Client: A phenylalanine on a strand of my target, an HTH domain protein, meets both the helix and the sheet of my starting minibinder.

Target: MGKSQGRPVRYEFTEENINVIAAIAAEKGIEAYKEEHRKEEAERQSRVQNNAKALLTNYRRFKDYIENAEYDMDTTSDDSLKDMLSLMQGYFKDSDLKVLSIEKGKAKTKMIMSHVDTMLDVYKKQCEIAADPEEMRRYRVIKGLYLDAEPKTAVDIAEEEHITERTVFRDVKAACKRLAILFFGIYGFRY

Starting binder: MSDDVLALAYQAIIIYKTKKRELGPDTSFSKETKGRDTSGKLIPMIVSYDAKKEILYLDIYPN

Consultant: That is target Phe13. All structures and binding effects here are computed, not measured. Edited residues are always the binder's, and the partners they touch are the target's.

Client: The first trial makes E32I, L58I and D59E. Glu32 grazes Met1, Leu58 pairs backbones with Tyr11 and touches Phe13, and Asp59 touches Pro8 and salt-bridges Arg10. Does the binder hold on any differently?

Consultant: Yes, it is predicted to lose hold. No reliable pose emerges, and no single edit can be blamed. The starting design remains the running best.

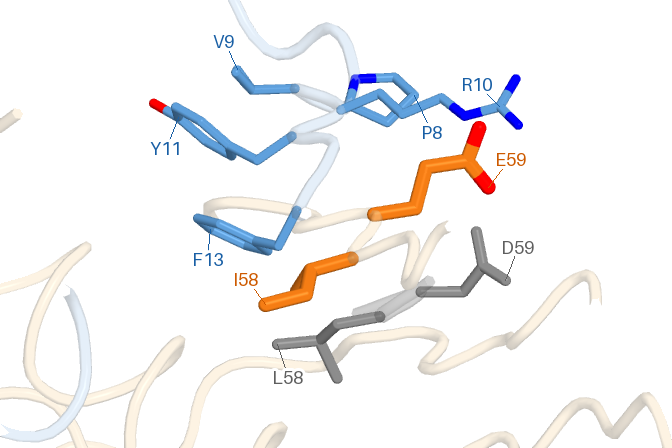
L58I and D59E near target Arg10, Tyr11 and Phe13, with old side chains gray, new ones orange and target residues blue. Each close-up shows one of several predicted models, with close polar atoms joined by dashes; the text goes by what most predictions agree on, which may be fewer bonds.

Client: Take D3A with L58F. Asp3 salt-bridges Lys28 and touches Phe189, while Leu58 lies against Phe13. Is binding predicted to strengthen or weaken?

Consultant: It is predicted to strengthen greatly, making this the running best. Ala3 loses its contacts, while Phe58 keeps the backbone bond and rests on both Tyr11 and Phe13. The ring may help, but two edits and a shifted pose leave the cause open.

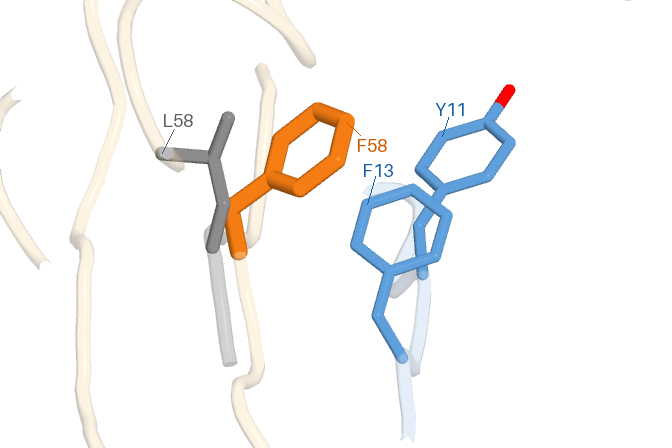
L58F beside target Tyr11 and Phe13.

Client: Now Y10E, M45L and I60L. Tyr10 nestles against Ala22, Ala25, Ala26 and Ile186, Met45 has no lasting partner, and Ile60 pairs with Val9 and touches Tyr11. Is binding diminished?

Consultant: Yes, predicted binding is severely diminished, with no dependable pose. A charge in that nonpolar patch is a plausible culprit, though not an isolated one.

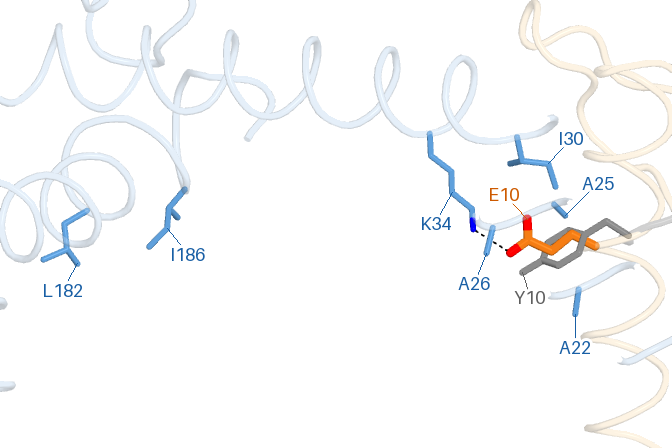
Y10E near target Ala22, Ala25 and Ile186.

Client: Phe58 rests on Tyr11 and Phe13. True or false: F58I would boost affinity.

Consultant: False; predicted affinity stays about level, so Phe58 stays. Ile58 keeps the backbone bond and Phe13 contact but no longer packs against Tyr11. The ring seems dispensable, which weakens it as an explanation for the earlier gain.

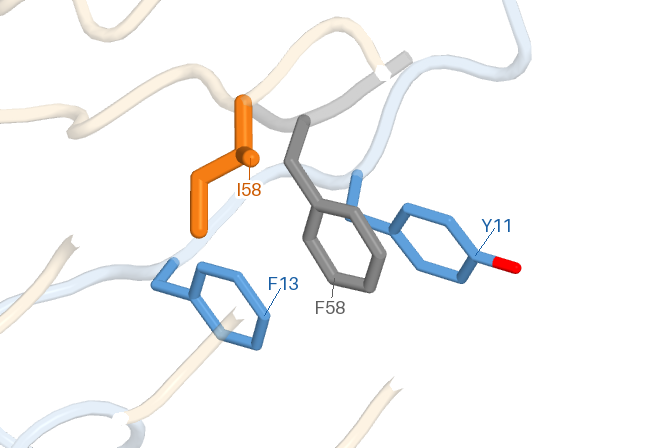
F58I beside target Tyr11 and Phe13.

Client: Gln11 brushes Phe189, Leu56 pairs backbones with Phe13 and touches Ile18, and Asn63 has no steady partner. With Q11E, L56V and N63Q, would binding suffer?

Consultant: Yes, predicted binding suffers badly, and no convincing pose forms. The shorter valine may fit poorly against Ile18, but the other edits could contribute.

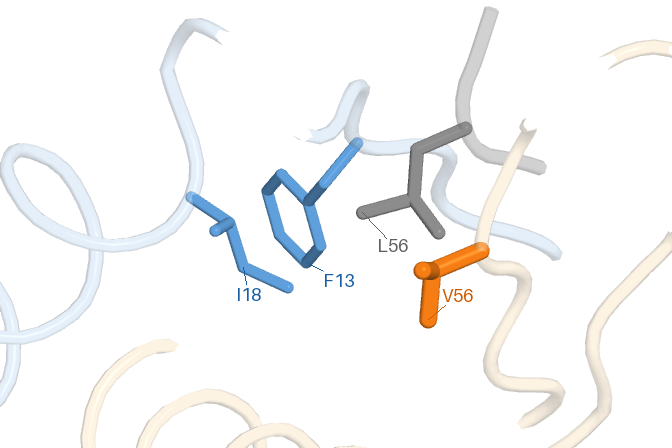
L56V near target Phe13 and Ile18.

Client: Does L56I alone, at that same contact with Phe13 and Ile18, push affinity up or down?

Consultant: Far down, in the prediction, leaving no trustworthy pose. Isoleucine matches leucine in size but, like valine, branches next to the backbone, so shape probably matters here.

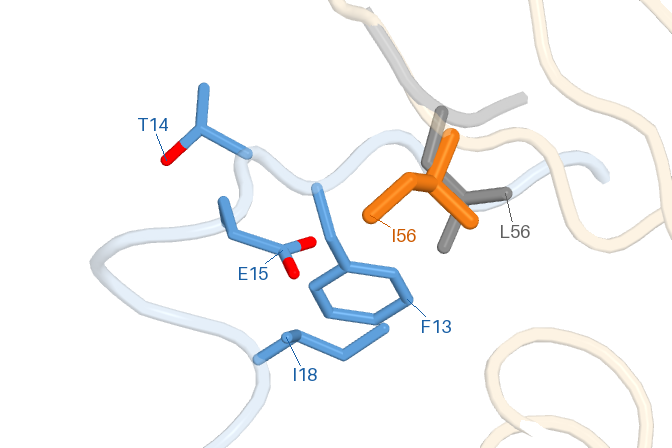
L56I near target Phe13 and Ile18.

Client: Tyr16 hydrogen-bonds to Glu15 and touches Ile18, Arg36 has no steady partner, and Glu54 touches Glu15. With Y16F, R36M and E54S, does the hold change?

Consultant: Yes, the predicted hold is far weaker, and the pose is uncertain. Phenylalanine lacks the hydroxyl that bonds to Glu15, which may be part of the cause.

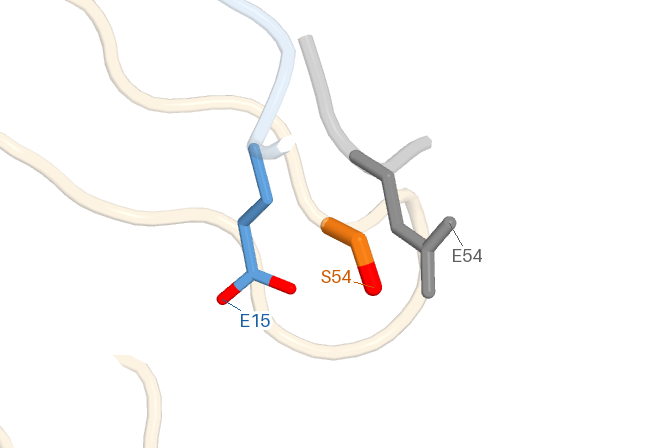
E54S beside target Glu15.

Client: Lys17 hydrogen-bonds to Asn19 and leans on Thr118. Should K17E strengthen or weaken binding?

Consultant: It is predicted to weaken it sharply, with no settled pose. The reversed charge may be repelled by nearby acidic target residues such as Asp121.

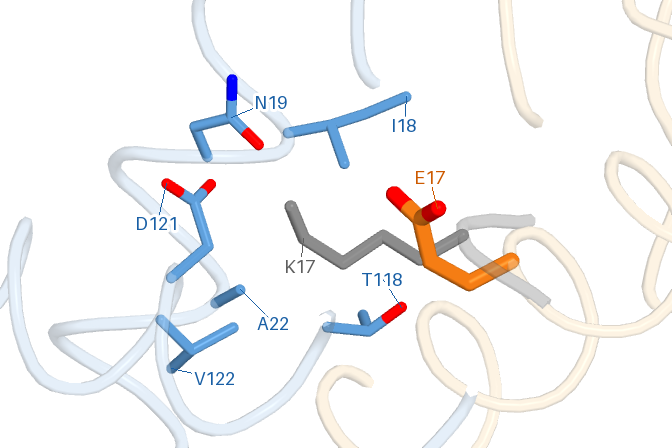
K17E near target Asn19, Thr118 and Asp121.

Client: Thr18 skims Ser114 and Thr118, while Pro44 makes no lasting contact. Is binding diminished by T18L with P44S?

Consultant: Yes, heavily in the prediction, and no credible pose appears. Such light contacts explain little; leucine might crowd the site, or losing proline might alter the binder's fold.

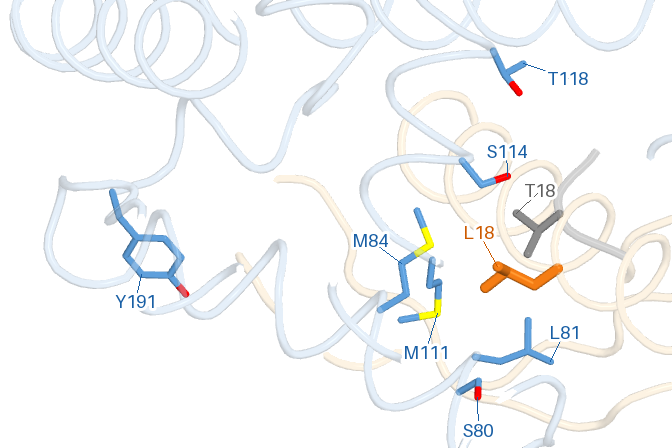
T18L near target Met111, Ser114 and Thr118.

Client: Ala9 sits on Phe13 and Gln11 brushes Phe189. True or false: A9E with Q11M would raise affinity.

Consultant: False; predicted affinity goes down. The pose shifts, Glu9 still touches Phe13, Met11 grazes Met111, and binder Met1 leaves Phe13. A charge against that ring may be unwelcome, though neither edit is isolated.

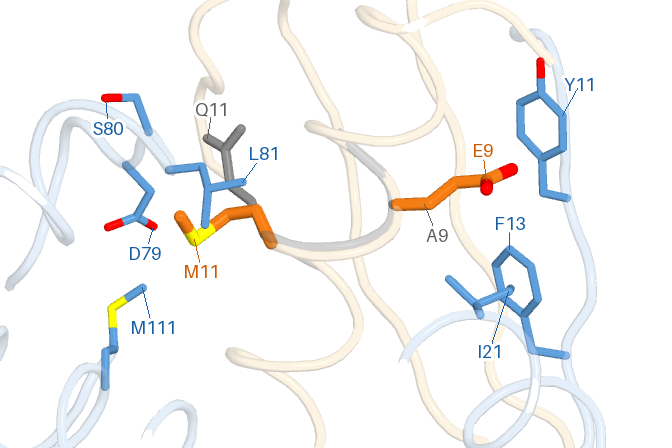
A9E and Q11M near target Phe13 and Met111.

Client: Leu56 pairs with Phe13 and touches Ile18, and Asn63 has no steady partner. Would binding suffer with L56P and N63H?

Consultant: Yes, predicted binding suffers greatly, with no reliable pose. Proline has no backbone NH to donate, so it probably disrupts the strand pairing.

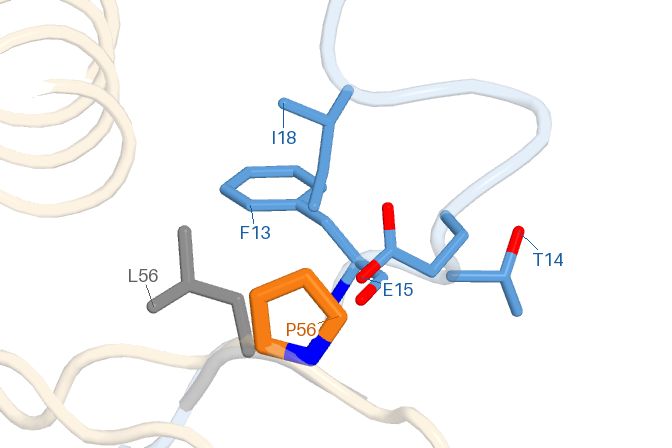
L56P near target Phe13 and Ile18.

Client: Leu6 lies against Ala25 and Lys28, and Lys17 meets Asn19 and Thr118. Do L6W and K17Y together push affinity up or down?

Consultant: Down, by a large predicted margin. Trp6 adds Ile24 and Tyr17 adds Ile18, but the pose shifts: binder Tyr10 leaves Ala22 and binder Met1 leaves Phe13. The bulkier rings may displace the helix, so extra contacts need not mean a better fit.

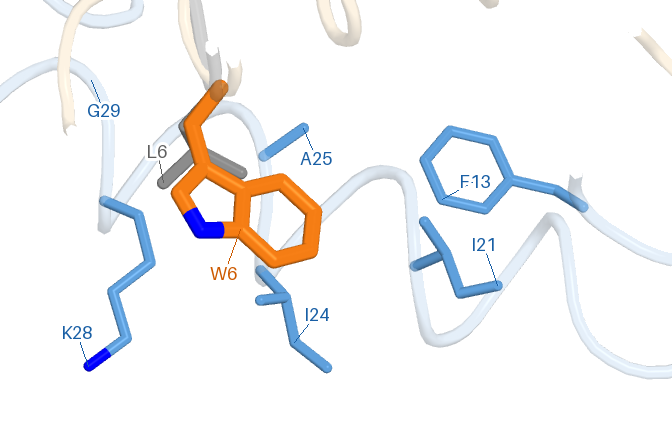
L6W near target Ile24, Ala25 and Lys28.

Client: Ile46 has no steady partner. With I46S, does the binder hold on differently?

Consultant: Not really; the prediction is much as before, and Ile46 stays. Ser46 also makes no lasting contact, suggesting this position matters little to the interface.

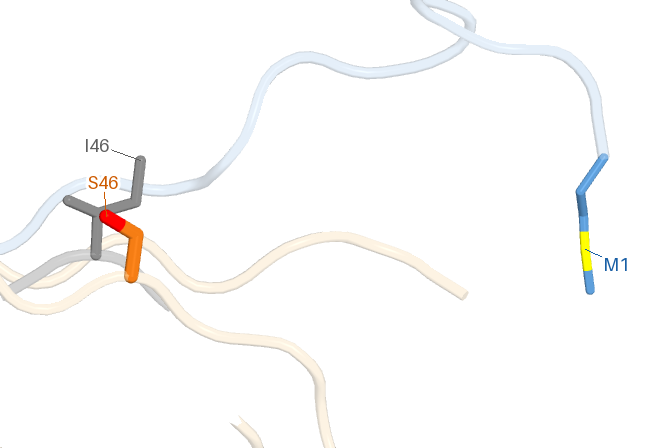
I46S near target Met1.

Client: Consider Y16F, S48T and D59N. Tyr16 meets Glu15 and Ile18, Ser48 grazes Arg10, and Asp59 salt-bridges Arg10. Stronger or weaker?

Consultant: Predicted to be much weaker, without a dependable pose. The edits remove both the hydroxyl for Glu15 and the charge for Arg10, and either loss could matter.

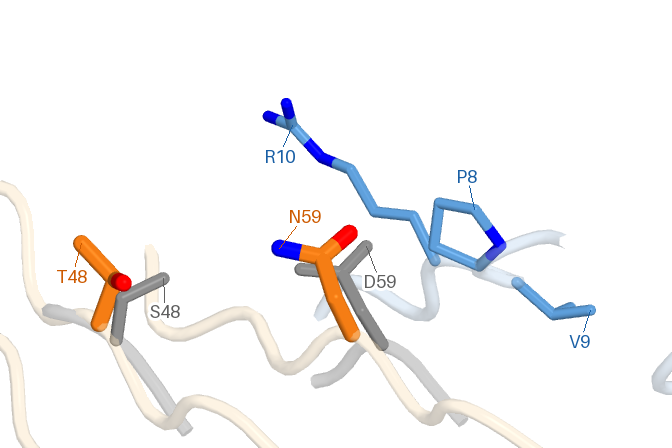
D59N and S48T near target Pro8, Val9 and Arg10.

Client: Ala3, Ala7 and Lys19 all lack steady partners. Is binding diminished by A3D, A7S and K19L?

Consultant: No, predicted binding is enhanced, and this becomes the running best. Asp3 regains its salt bridge to Lys28, while Ser7 and Leu19 make no lasting contact. The bridge is the visible candidate, but cannot take sole credit.

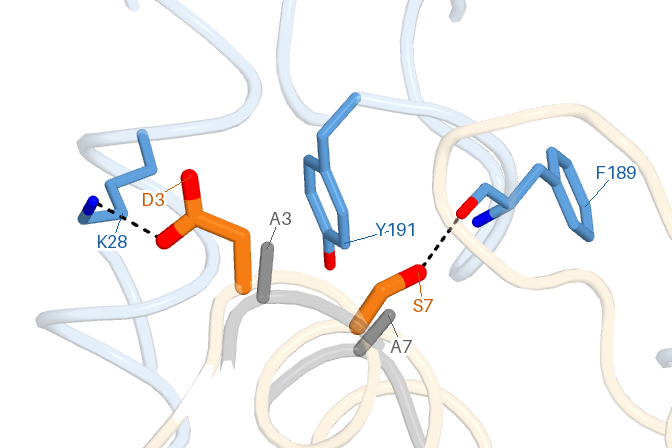
A3D and A7S near target Lys28, Phe189 and Tyr191.

Client: Lys31 has no steady partner either. True or false: K31E would boost affinity.

Consultant: True, predicted affinity goes up, and the edit joins the running best. Glu31 lies against Leu97 and Lys98 and hydrogen-bonds to the backbone of Lys98 and Val99. Its carboxylate probably accepts bonds from backbone NH groups, which lysine's amine cannot do. The pose shifts too, and binder Tyr10 regains a hydrogen bond to His115.

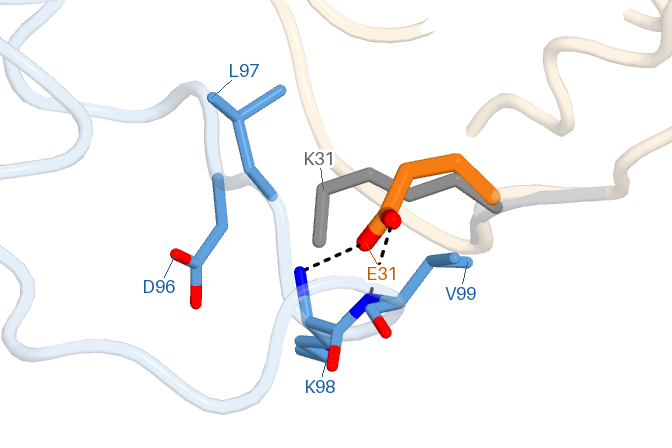
K31E beside target Leu97, Lys98 and Val99.

Client: Glu31 grips that loop, Arg36 salt-bridges Asp94 close to the like-charged Lys93, and Gly40 has no steady partner. Would binding suffer with E31R, R36Y and G40L?

Consultant: Yes, predicted binding suffers severely, and no convincing pose remains. Losing the carboxylate fits the previous trial, but the Asp94 bridge and a flexible glycine go too.

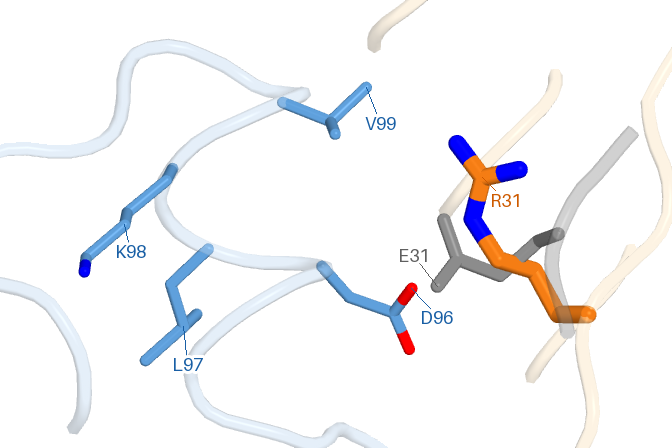
E31R beside target Leu97, Lys98 and Val99.

Client: Gln11 brushes Tyr91, while Glu22 touches Leu100 and salt-bridges Lys110. Do Q11T and E22A push affinity up or down?

Consultant: Steeply down, as predicted by the model. Thr11 grazes Leu97 and Gly188, and Ala22 hardly reaches Lys110. Binder Leu19 leaves Leu100, and binder Glu31 loses its bond to Lys98. Glu22 may help anchor this region, although Q11T could share the blame.

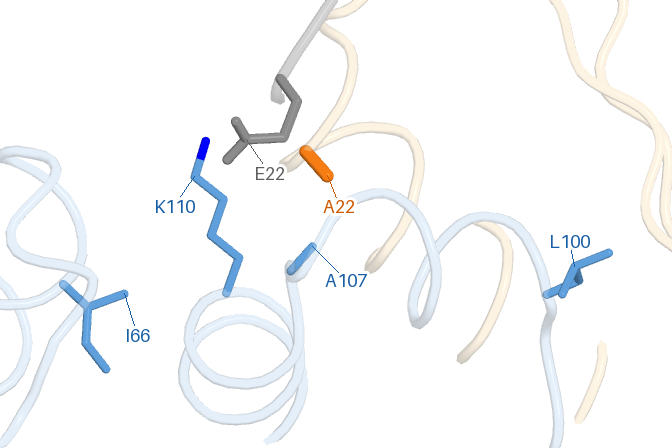
E22A near target Leu100 and Lys110.

Client: Which design is best overall?

Consultant: The one carrying A7S, K19L, K31E and L58F, with Asp3 restored. It is predicted to bind far better than the start, with a confidently modelled interface.

Final binder: MSDDVLSLAYQAIIIYKTLKRELGPDTSFSEETKGRDTSGKLIPMIVSYDAKKEILYFDIYPN

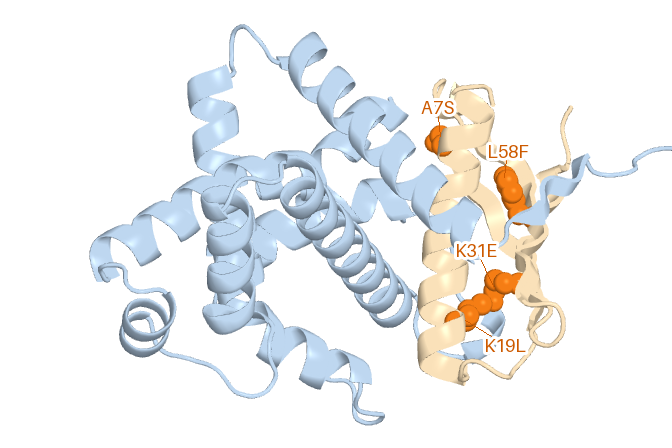
The final complex, with the target pale blue, the binder pale orange and side chains that differ from the start as orange spheres.

Client: What does this target want from a binder?

Consultant: The predictions favor a strand whose residues 56, 58 and 60 pair with target Phe13, Tyr11 and Val9. Position 56 prefers leucine, 58 accepts phenylalanine or isoleucine, and Asp59 complements target Arg10. On the binder's helix, they favor Leu6, a small Ala9 and Tyr10 against largely nonpolar surface, with Tyr16 bonding to target Glu15 and lysine over glutamate at 17. Acids suit positions 3, 22 and 31, facing target Lys28, Lys110 and the Lys98–Val99 backbone respectively.

The clearest things to avoid are isoleucine at 56 and glutamate at 17. Proline in the pairing strand, charges at 9 or 10, bulky rings at 6 and 17, and removing those acids also look risky, but that evidence comes mostly from combined edits.